# Mutating a minibinder against PilT

The target is the twitching motility protein PilT from Tissierellia bacterium.

Target sequence: MVKIIAGGKGSGKTKRMIRMANEVAVDPHGSLFFIDGGNRNIFELNRNIRFINTDEFKINTPDLLYGFLCGILAGDYDTEKVYIDGIDYVGNLDSQALEEFIQKLEKLSKDNSVEFFLCFTTDEEQLTPANKERLI

Starting minibinder: GFRIVEMYKNLDDDDRKNPSVFFYGAALDLLFVIEDKKEKGELTDKQYKKLLKELKKLKKAIEEAKKKGDNFDPEVEKQVLKILKKIEKILNN

All structures and binding effects described here are predicted by computer, not measured in a laboratory.

## V21->I/Y24->F/F32->L

What do three conservative mutations in binder helix 3 do?

Prediction: The mutant is predicted to bind worse than the starting design, which remains the running best. I21 adds target I59 and F68 to valine's contacts, but F24 only grazes target F57, where tyrosine rested. L32 keeps target R50 while losing F33 and I52. These losses may outweigh the gain.

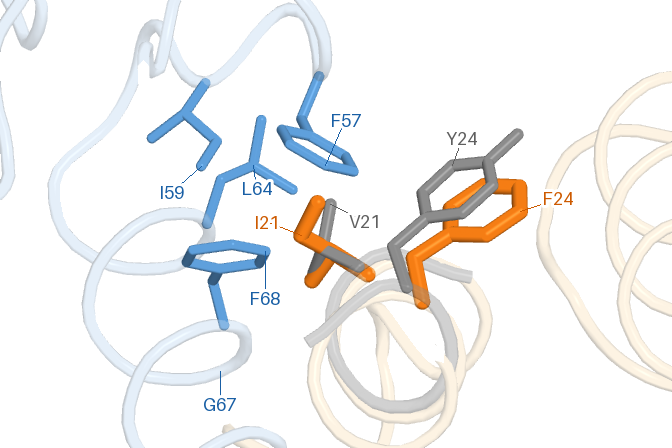
V21->I/Y24->F near target F57, I59 and F68, with old side chains gray, new ones orange and target residues blue. Here and below, any dashes link polar atoms that lie close in one sampled model; the description keeps to bonds found in a majority of the models.

## F22->A/L28->V/F32->K

What if helix 3 takes two smaller side chains and a lysine?

Prediction: This mutant is far inferior by the score and cannot be placed reliably on the target. In the running best, F22 covers target C70, G71 and A74, L28 meets target I52, F57 and F68, and F32 lies against target F33, R50 and I52. Too much nonpolar contact is probably removed, and K32 may also repel target R50.

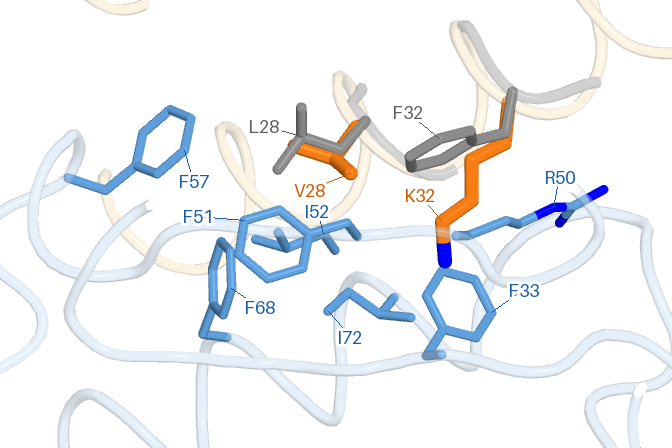
F32->K and L28->V, overlaid on the earlier pose near target R50, I52 and F68.

## F22->V/L28->A/D29->V

How do small nonpolar residues fare at these helix 3 sites?

Prediction: Binding is predicted to be much worse, with no dependable bound structure. The mutations shrink two hydrophobic side chains and remove the acid that pairs with target R50. Any of these could contribute.

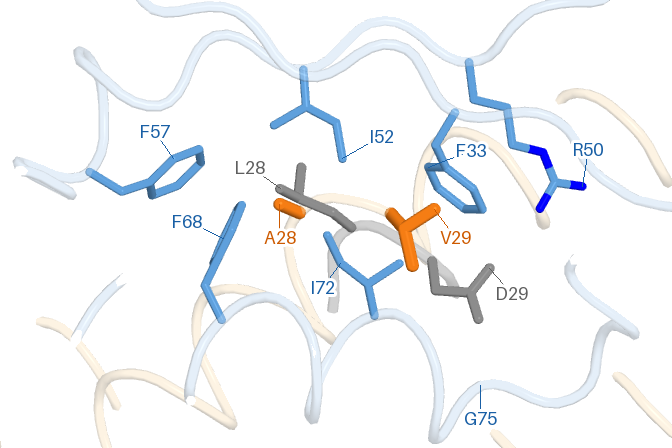
D29->V and L28->A, overlaid on the earlier pose near target R50, F68 and I72.

## F22->L/F32->I

Can aliphatic side chains replace two rings in helix 3?

Prediction: The mutant is predicted to bind far worse, and its placement is uncertain. Both sites stay nonpolar, which suggests that shape matters: a flat ring may suit the exposed backbone at target G71, or the surface of target R50 and I52, better than a branched chain.

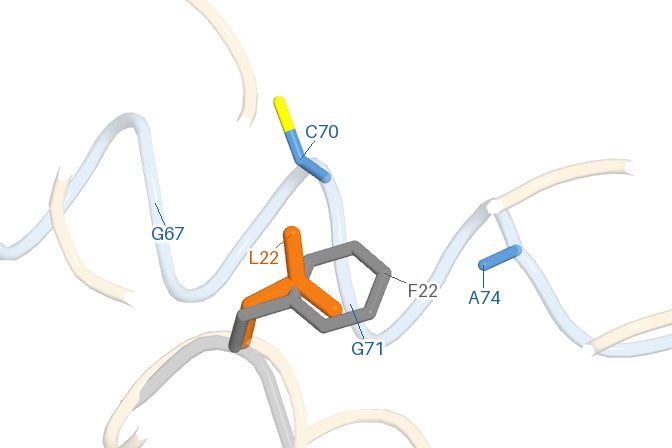
F22->L beside target G67, C70, G71 and A74.

## L11->M/D29->T

What comes of methionine in a binder loop and threonine in helix 3?

Prediction: The mutant is superior by the score and becomes the running best, carrying both mutations forward. M11 touches target C70, as leucine did. T29 gives up the salt bridge to target R50, adds contact with target F33 and D76, and hydrogen bonds to the backbone of target I72 instead of G75. Threonine's methyl and hydroxyl plausibly suit this partly nonpolar site, though neither mutation is tested alone.

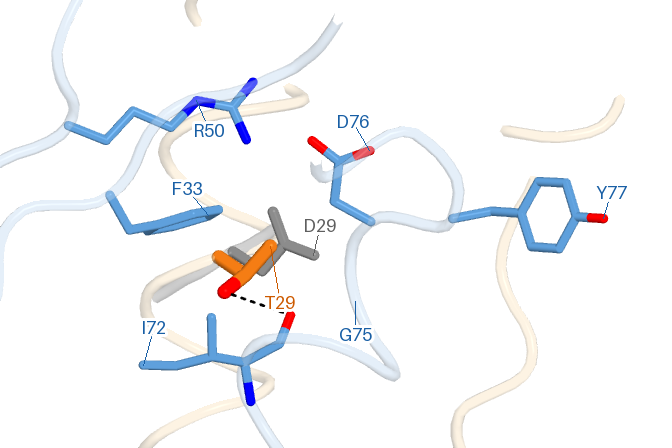
D29->T among target F33, R50, I72, G75 and D76.

## R3->F/T29->M

What if the N-terminal loop and helix 3 become more hydrophobic?

Prediction: Predicted binding is far worse. F3 keeps arginine's contact with target Y77 but loses its hydrogen bond to target N112. M29 keeps threonine's neighbours but has no hydroxyl for the backbone of target I72. Lost polar contacts or the extra bulk at 29 may be responsible.

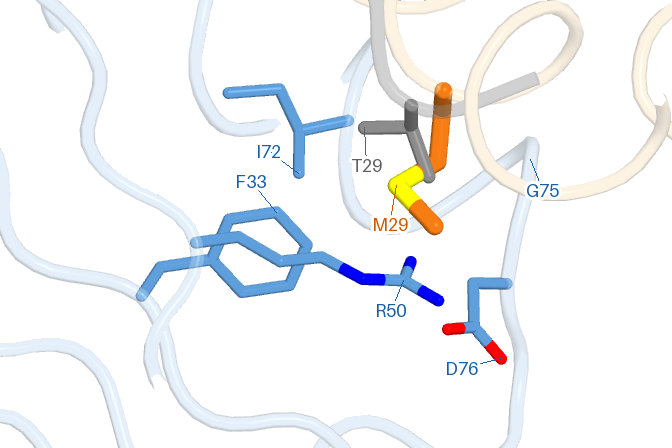
T29->M among target F33, I72, G75 and D76.

## R3->K/S20->R/K66->V

How do mutations spread over the N-terminal loop, helix 3 and helix 4 fare?

Prediction: This mutant is predicted to bind better, and all three mutations join the running best. Where serine only brushed target F57, the longer R20 hydrogen bonds to the backbone of target F57 and K58. K3 lets go of target Y77 and N112, and V66 of target F57, while binder F2 and L28 take up Y77 and F57, respectively. Arginine's reach may help, but the credit belongs to the set.

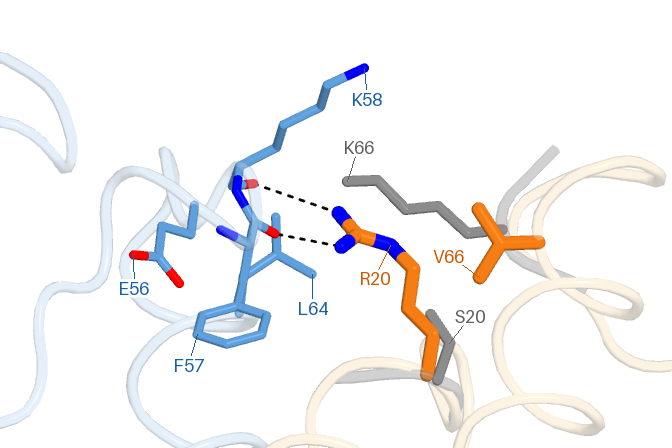
S20->R/K66->V near target E56, F57, K58 and L64.

## R20->K/F22->H/D36->E

Does helix 3 tolerate related side chains at these sites?

Prediction: The result is far inferior by the score, with no trustworthy binding geometry. Histidine is more polar than phenylalanine and may suit target C70, G71 and A74 poorly. K20 and E36 retain their charges but could disturb the bonds to the target backbone and target R50.

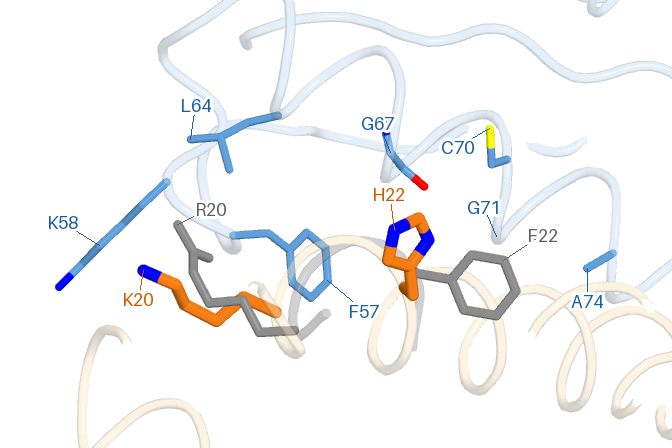
F22->H and R20->K, overlaid on the earlier pose near target F57, K58, C70 and G71.

## M11->L/R20->D/D36->E

What if loop position 11 reverts to leucine while helix 3 becomes more acidic?

Prediction: The mutant is predicted to bind much worse. L11 loses target C70, and the short D20 side chain cannot donate arginine's hydrogen bonds to target F57 and K58. E36 preserves the salt bridge with target R50, so the other two mutations seem likelier causes.

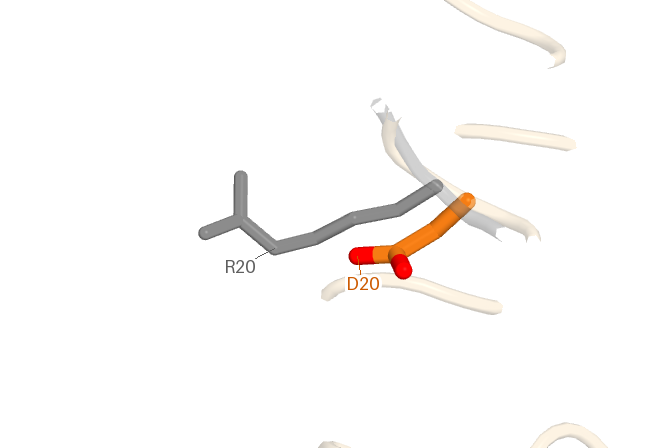
R20->D, with the old binder overlaid on the new pose and no target residue near enough to draw.

## A26->K/L28->M/D36->S

What do lysine, methionine and serine do in helix 3?

Prediction: By the score, the mutant is far inferior, and no reliable complex emerges. Binder A26 sits against target G71, backbone bonded to backbone, probably leaving little room for lysine. S36 also removes the charge facing target R50, and M28 reshapes the side chain facing target F57 and F68.

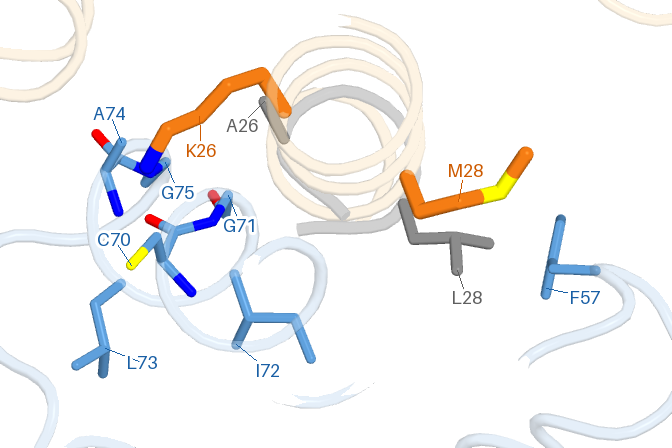
L28->M and A26->K, overlaid on the earlier pose near target F57, G71 and A74.

## F2->S/R20->M/F22->M

How does serine near the N-terminus combine with two methionines in helix 3?

Prediction: Binding is predicted to be worse, and the binder shifts. M22 meets target D63 and Y66 instead of C70, G71 and A74. S2 scarcely reaches target Y77, and M20 loses arginine's bonds to the target backbone. The shift suggests that the F22 ring helps position the binder.

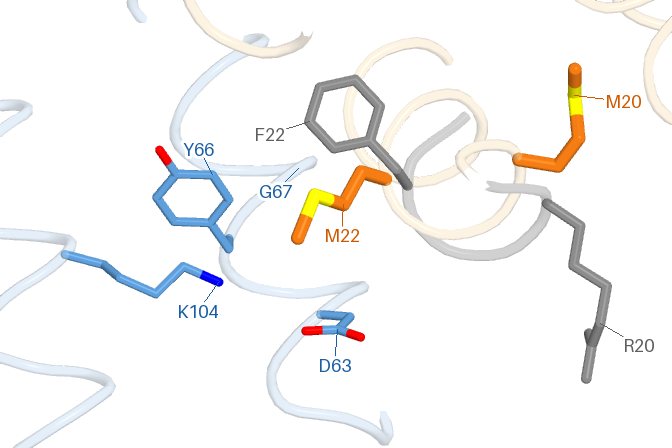
F22->M and R20->M near target D63 and Y66, with the old binder overlaid on the new pose.

## V21->F/F32->S

What if helix 3 has a ring at 21 instead of 32?

Prediction: This mutant is inferior by the score. F21 reaches target F57, K58 and I59 but leaves G67, and binder R20 loses its bond to target F57. S32 hydrogen bonds to target R50 but no longer covers I52. The new contacts apparently do not repay those lost.

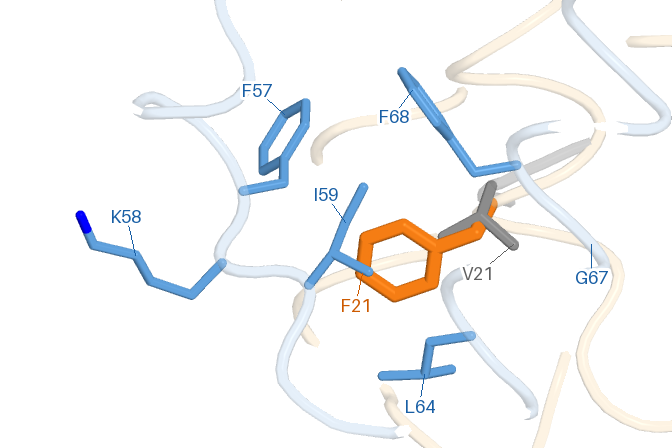
V21->F among target F57, K58, I59, L64 and F68.

## G1->Y/I4->K/A26->L

What follows from longer side chains at the N-terminus and in helices 1 and 3?

Prediction: The mutant is predicted to bind far worse. Y1, like glycine, hardly meets target Y77. K4 keeps target A74 but loses G75, bringing charge to a nonpolar spot. L26 retains the backbone bond to target G71 and adds A74. Crowding is possible, but the contacts do not explain so large a drop.

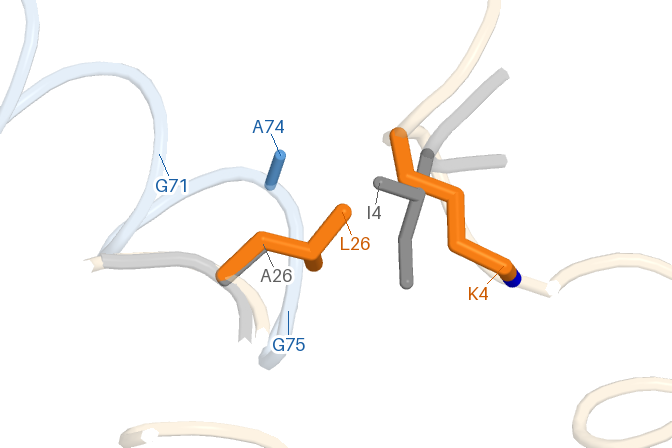
A26->L and I4->K beside target G71, A74 and G75.

## D15->E/V33->A

How do a longer acid in helix 2 and alanine in helix 3 fare?

Prediction: The pair is inferior by the score. E15 stays against target Y66 but loses the salt bridge to target K104, which binder D14 takes over. A33 loses target D76, and binder M11 leaves target C70. Reduced packing may matter more than the rearranged charges.

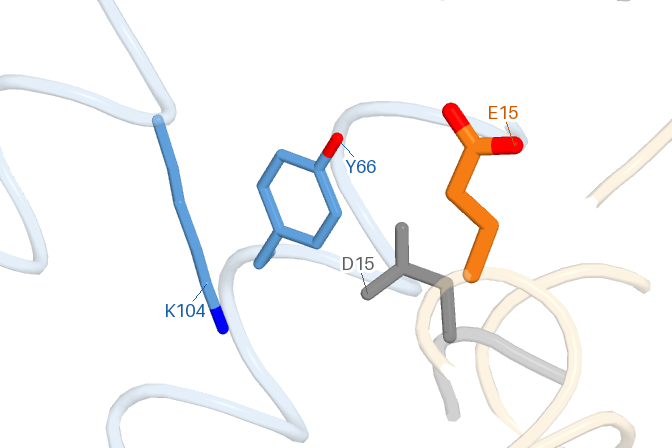
D15->E beside target Y66 and K104.

## L28->Q/L81->K

What if leucines in helices 3 and 5 turn polar?

Prediction: Predicted binding is worse. Q28 keeps target F57 and trades F68 for I52, placing an amide among hydrophobic residues, a likely mismatch. Position 81 has no lasting target contact in either form, so any effect there is presumably indirect.

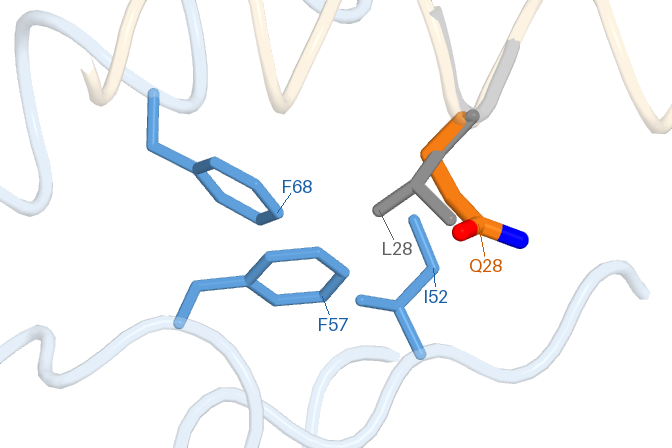
L28->Q among target I52, F57 and F68.

## F22->A/G25->A/T29->F

What happens when bulk moves along helix 3, from 22 to 25 and 29?

Prediction: The mutant is predicted to bind much worse, and where it sits is unclear. It lacks both the ring over target G71 and the hydroxyl bonded to target I72. A25 and F29 may also crowd the target surface.

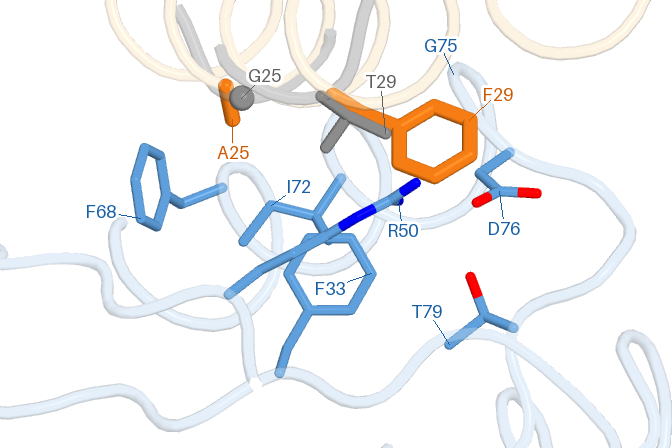
T29->F and G25->A, overlaid on the earlier pose near target F33, F68 and I72.

## R20->M/F32->Y

What do methionine and tyrosine bring to helix 3?

Prediction: The mutant is about level by the score, and the running best stays. M20 rests against target F57 in place of arginine's hydrogen bonds. Y32 keeps a ring on target R50, loses I52 and hydrogen bonds to the backbone of target F51. The trades may cancel, or each may be nearly neutral.

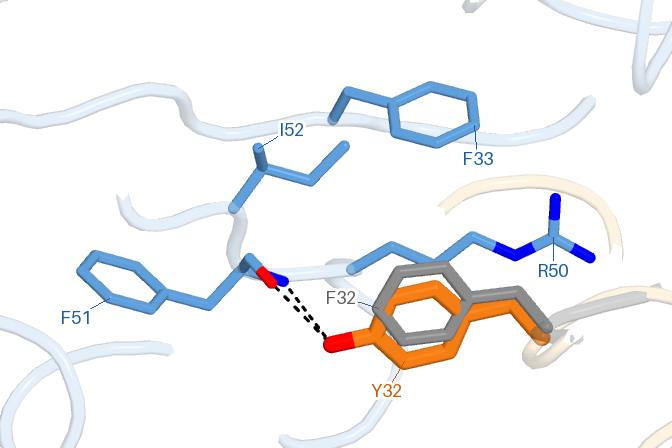
F32->Y beside target F33, R50, F51 and I52.

## F2->Y/L30->F

How do tyrosine in the N-terminal loop and another ring in helix 3 fare?

Prediction: This mutant is predicted to bind worse. Y2 keeps target G75 and Y77, and F30, like leucine, only skims G75, so the mutated sites offer no clear explanation. Elsewhere, binder I4 loses target G75 and binder D15 nears the like charge of target D63, either of which could contribute.

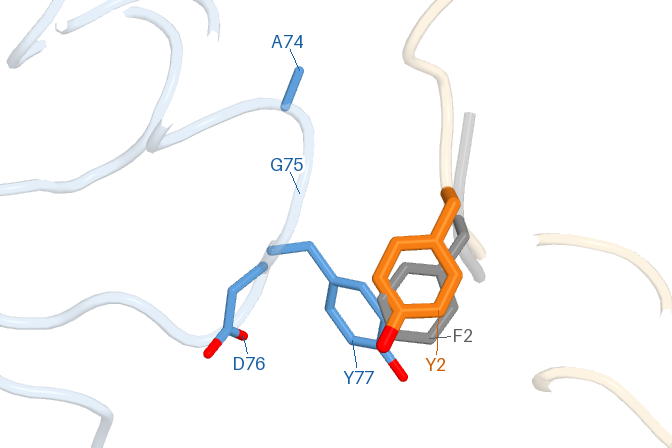
F2->Y near target A74, G75, D76 and Y77.

## M7->L/G25->A

What do leucine in helix 1 and an added methyl in helix 3 do?

Prediction: The mutant is far inferior by the score. L7 touches target C70 instead of A74. A25 presses against target L64, G67 and F68, while binder L28 loses target F68 and binder T29 loses its bond to target I72. The methyl may wedge apart helices that glycine lets lie close.

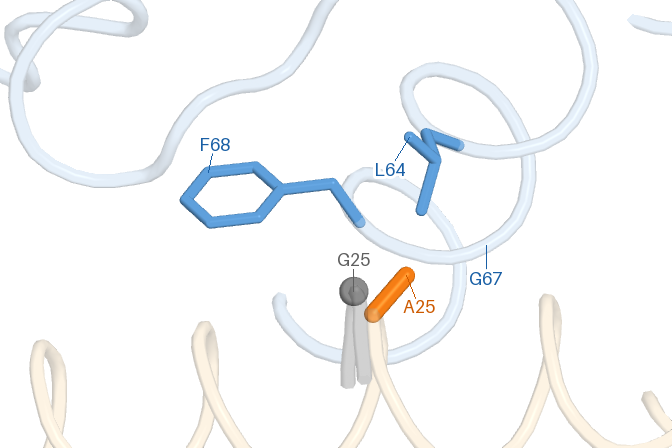
G25->A near target L64, G67 and F68, with the old binder overlaid on the new pose.

## L11->M/D29->T/R3->K/S20->R/K66->V

The overall best design carries these five mutations. It is predicted to bind far better than the start, with a confidently modelled interface.

Final sequence: GFKIVEMYKNMDDDDRKNPRVFFYGAALTLLFVIEDKKEKGELTDKQYKKLLKELKKLKKAIEEAVKKGDNFDPEVEKQVLKILKKIEKILNN

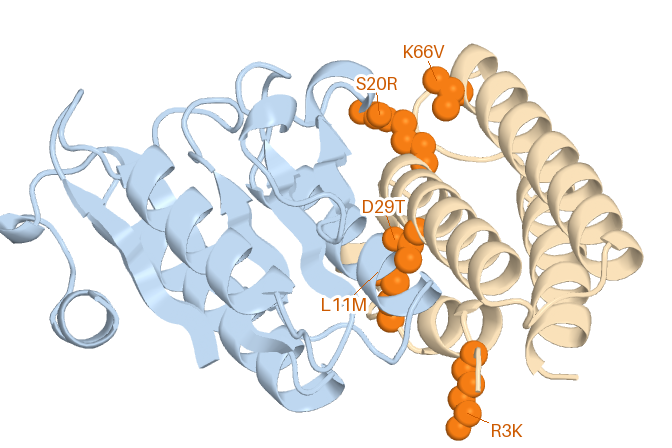
The final complex, with the target pale blue, the binder pale orange and side chains that differ from the start as orange spheres.

## What does this target want from a binder?

The predictions favor a binder helix lying close against the target helix that bears G67, G71 and G75. Because mutations come in groups, the preference at each position is an inference.

Binder helix 3 carries most of the interface. The favored pattern is phenylalanine at 22 over target C70, G71 and A74, glycine at 25, alanine at 26, and hydrophobic V21, Y24 and L28 against the target patch of F57, L64 and F68. Threonine at 29 combines compact packing with a bond to the backbone of target I72. Position 32 appears to prefer a ring, phenylalanine or tyrosine, against target R50.

Around this core, the predictions favor nonpolar F2, I4, M7 and M11 on the binder, and aspartates at 15 and 36 facing target K104 and R50. Arginine at 20 reaches the target backbone, although methionine there does about as well alongside Y32.

They disfavor replacing binder F22, enlarging 25, 26 or 29, shrinking 28 or making it polar, removing the ring at 32, and putting an acid at 20. Extra contacts alone do not ensure better predicted binding, especially when they displace existing ones.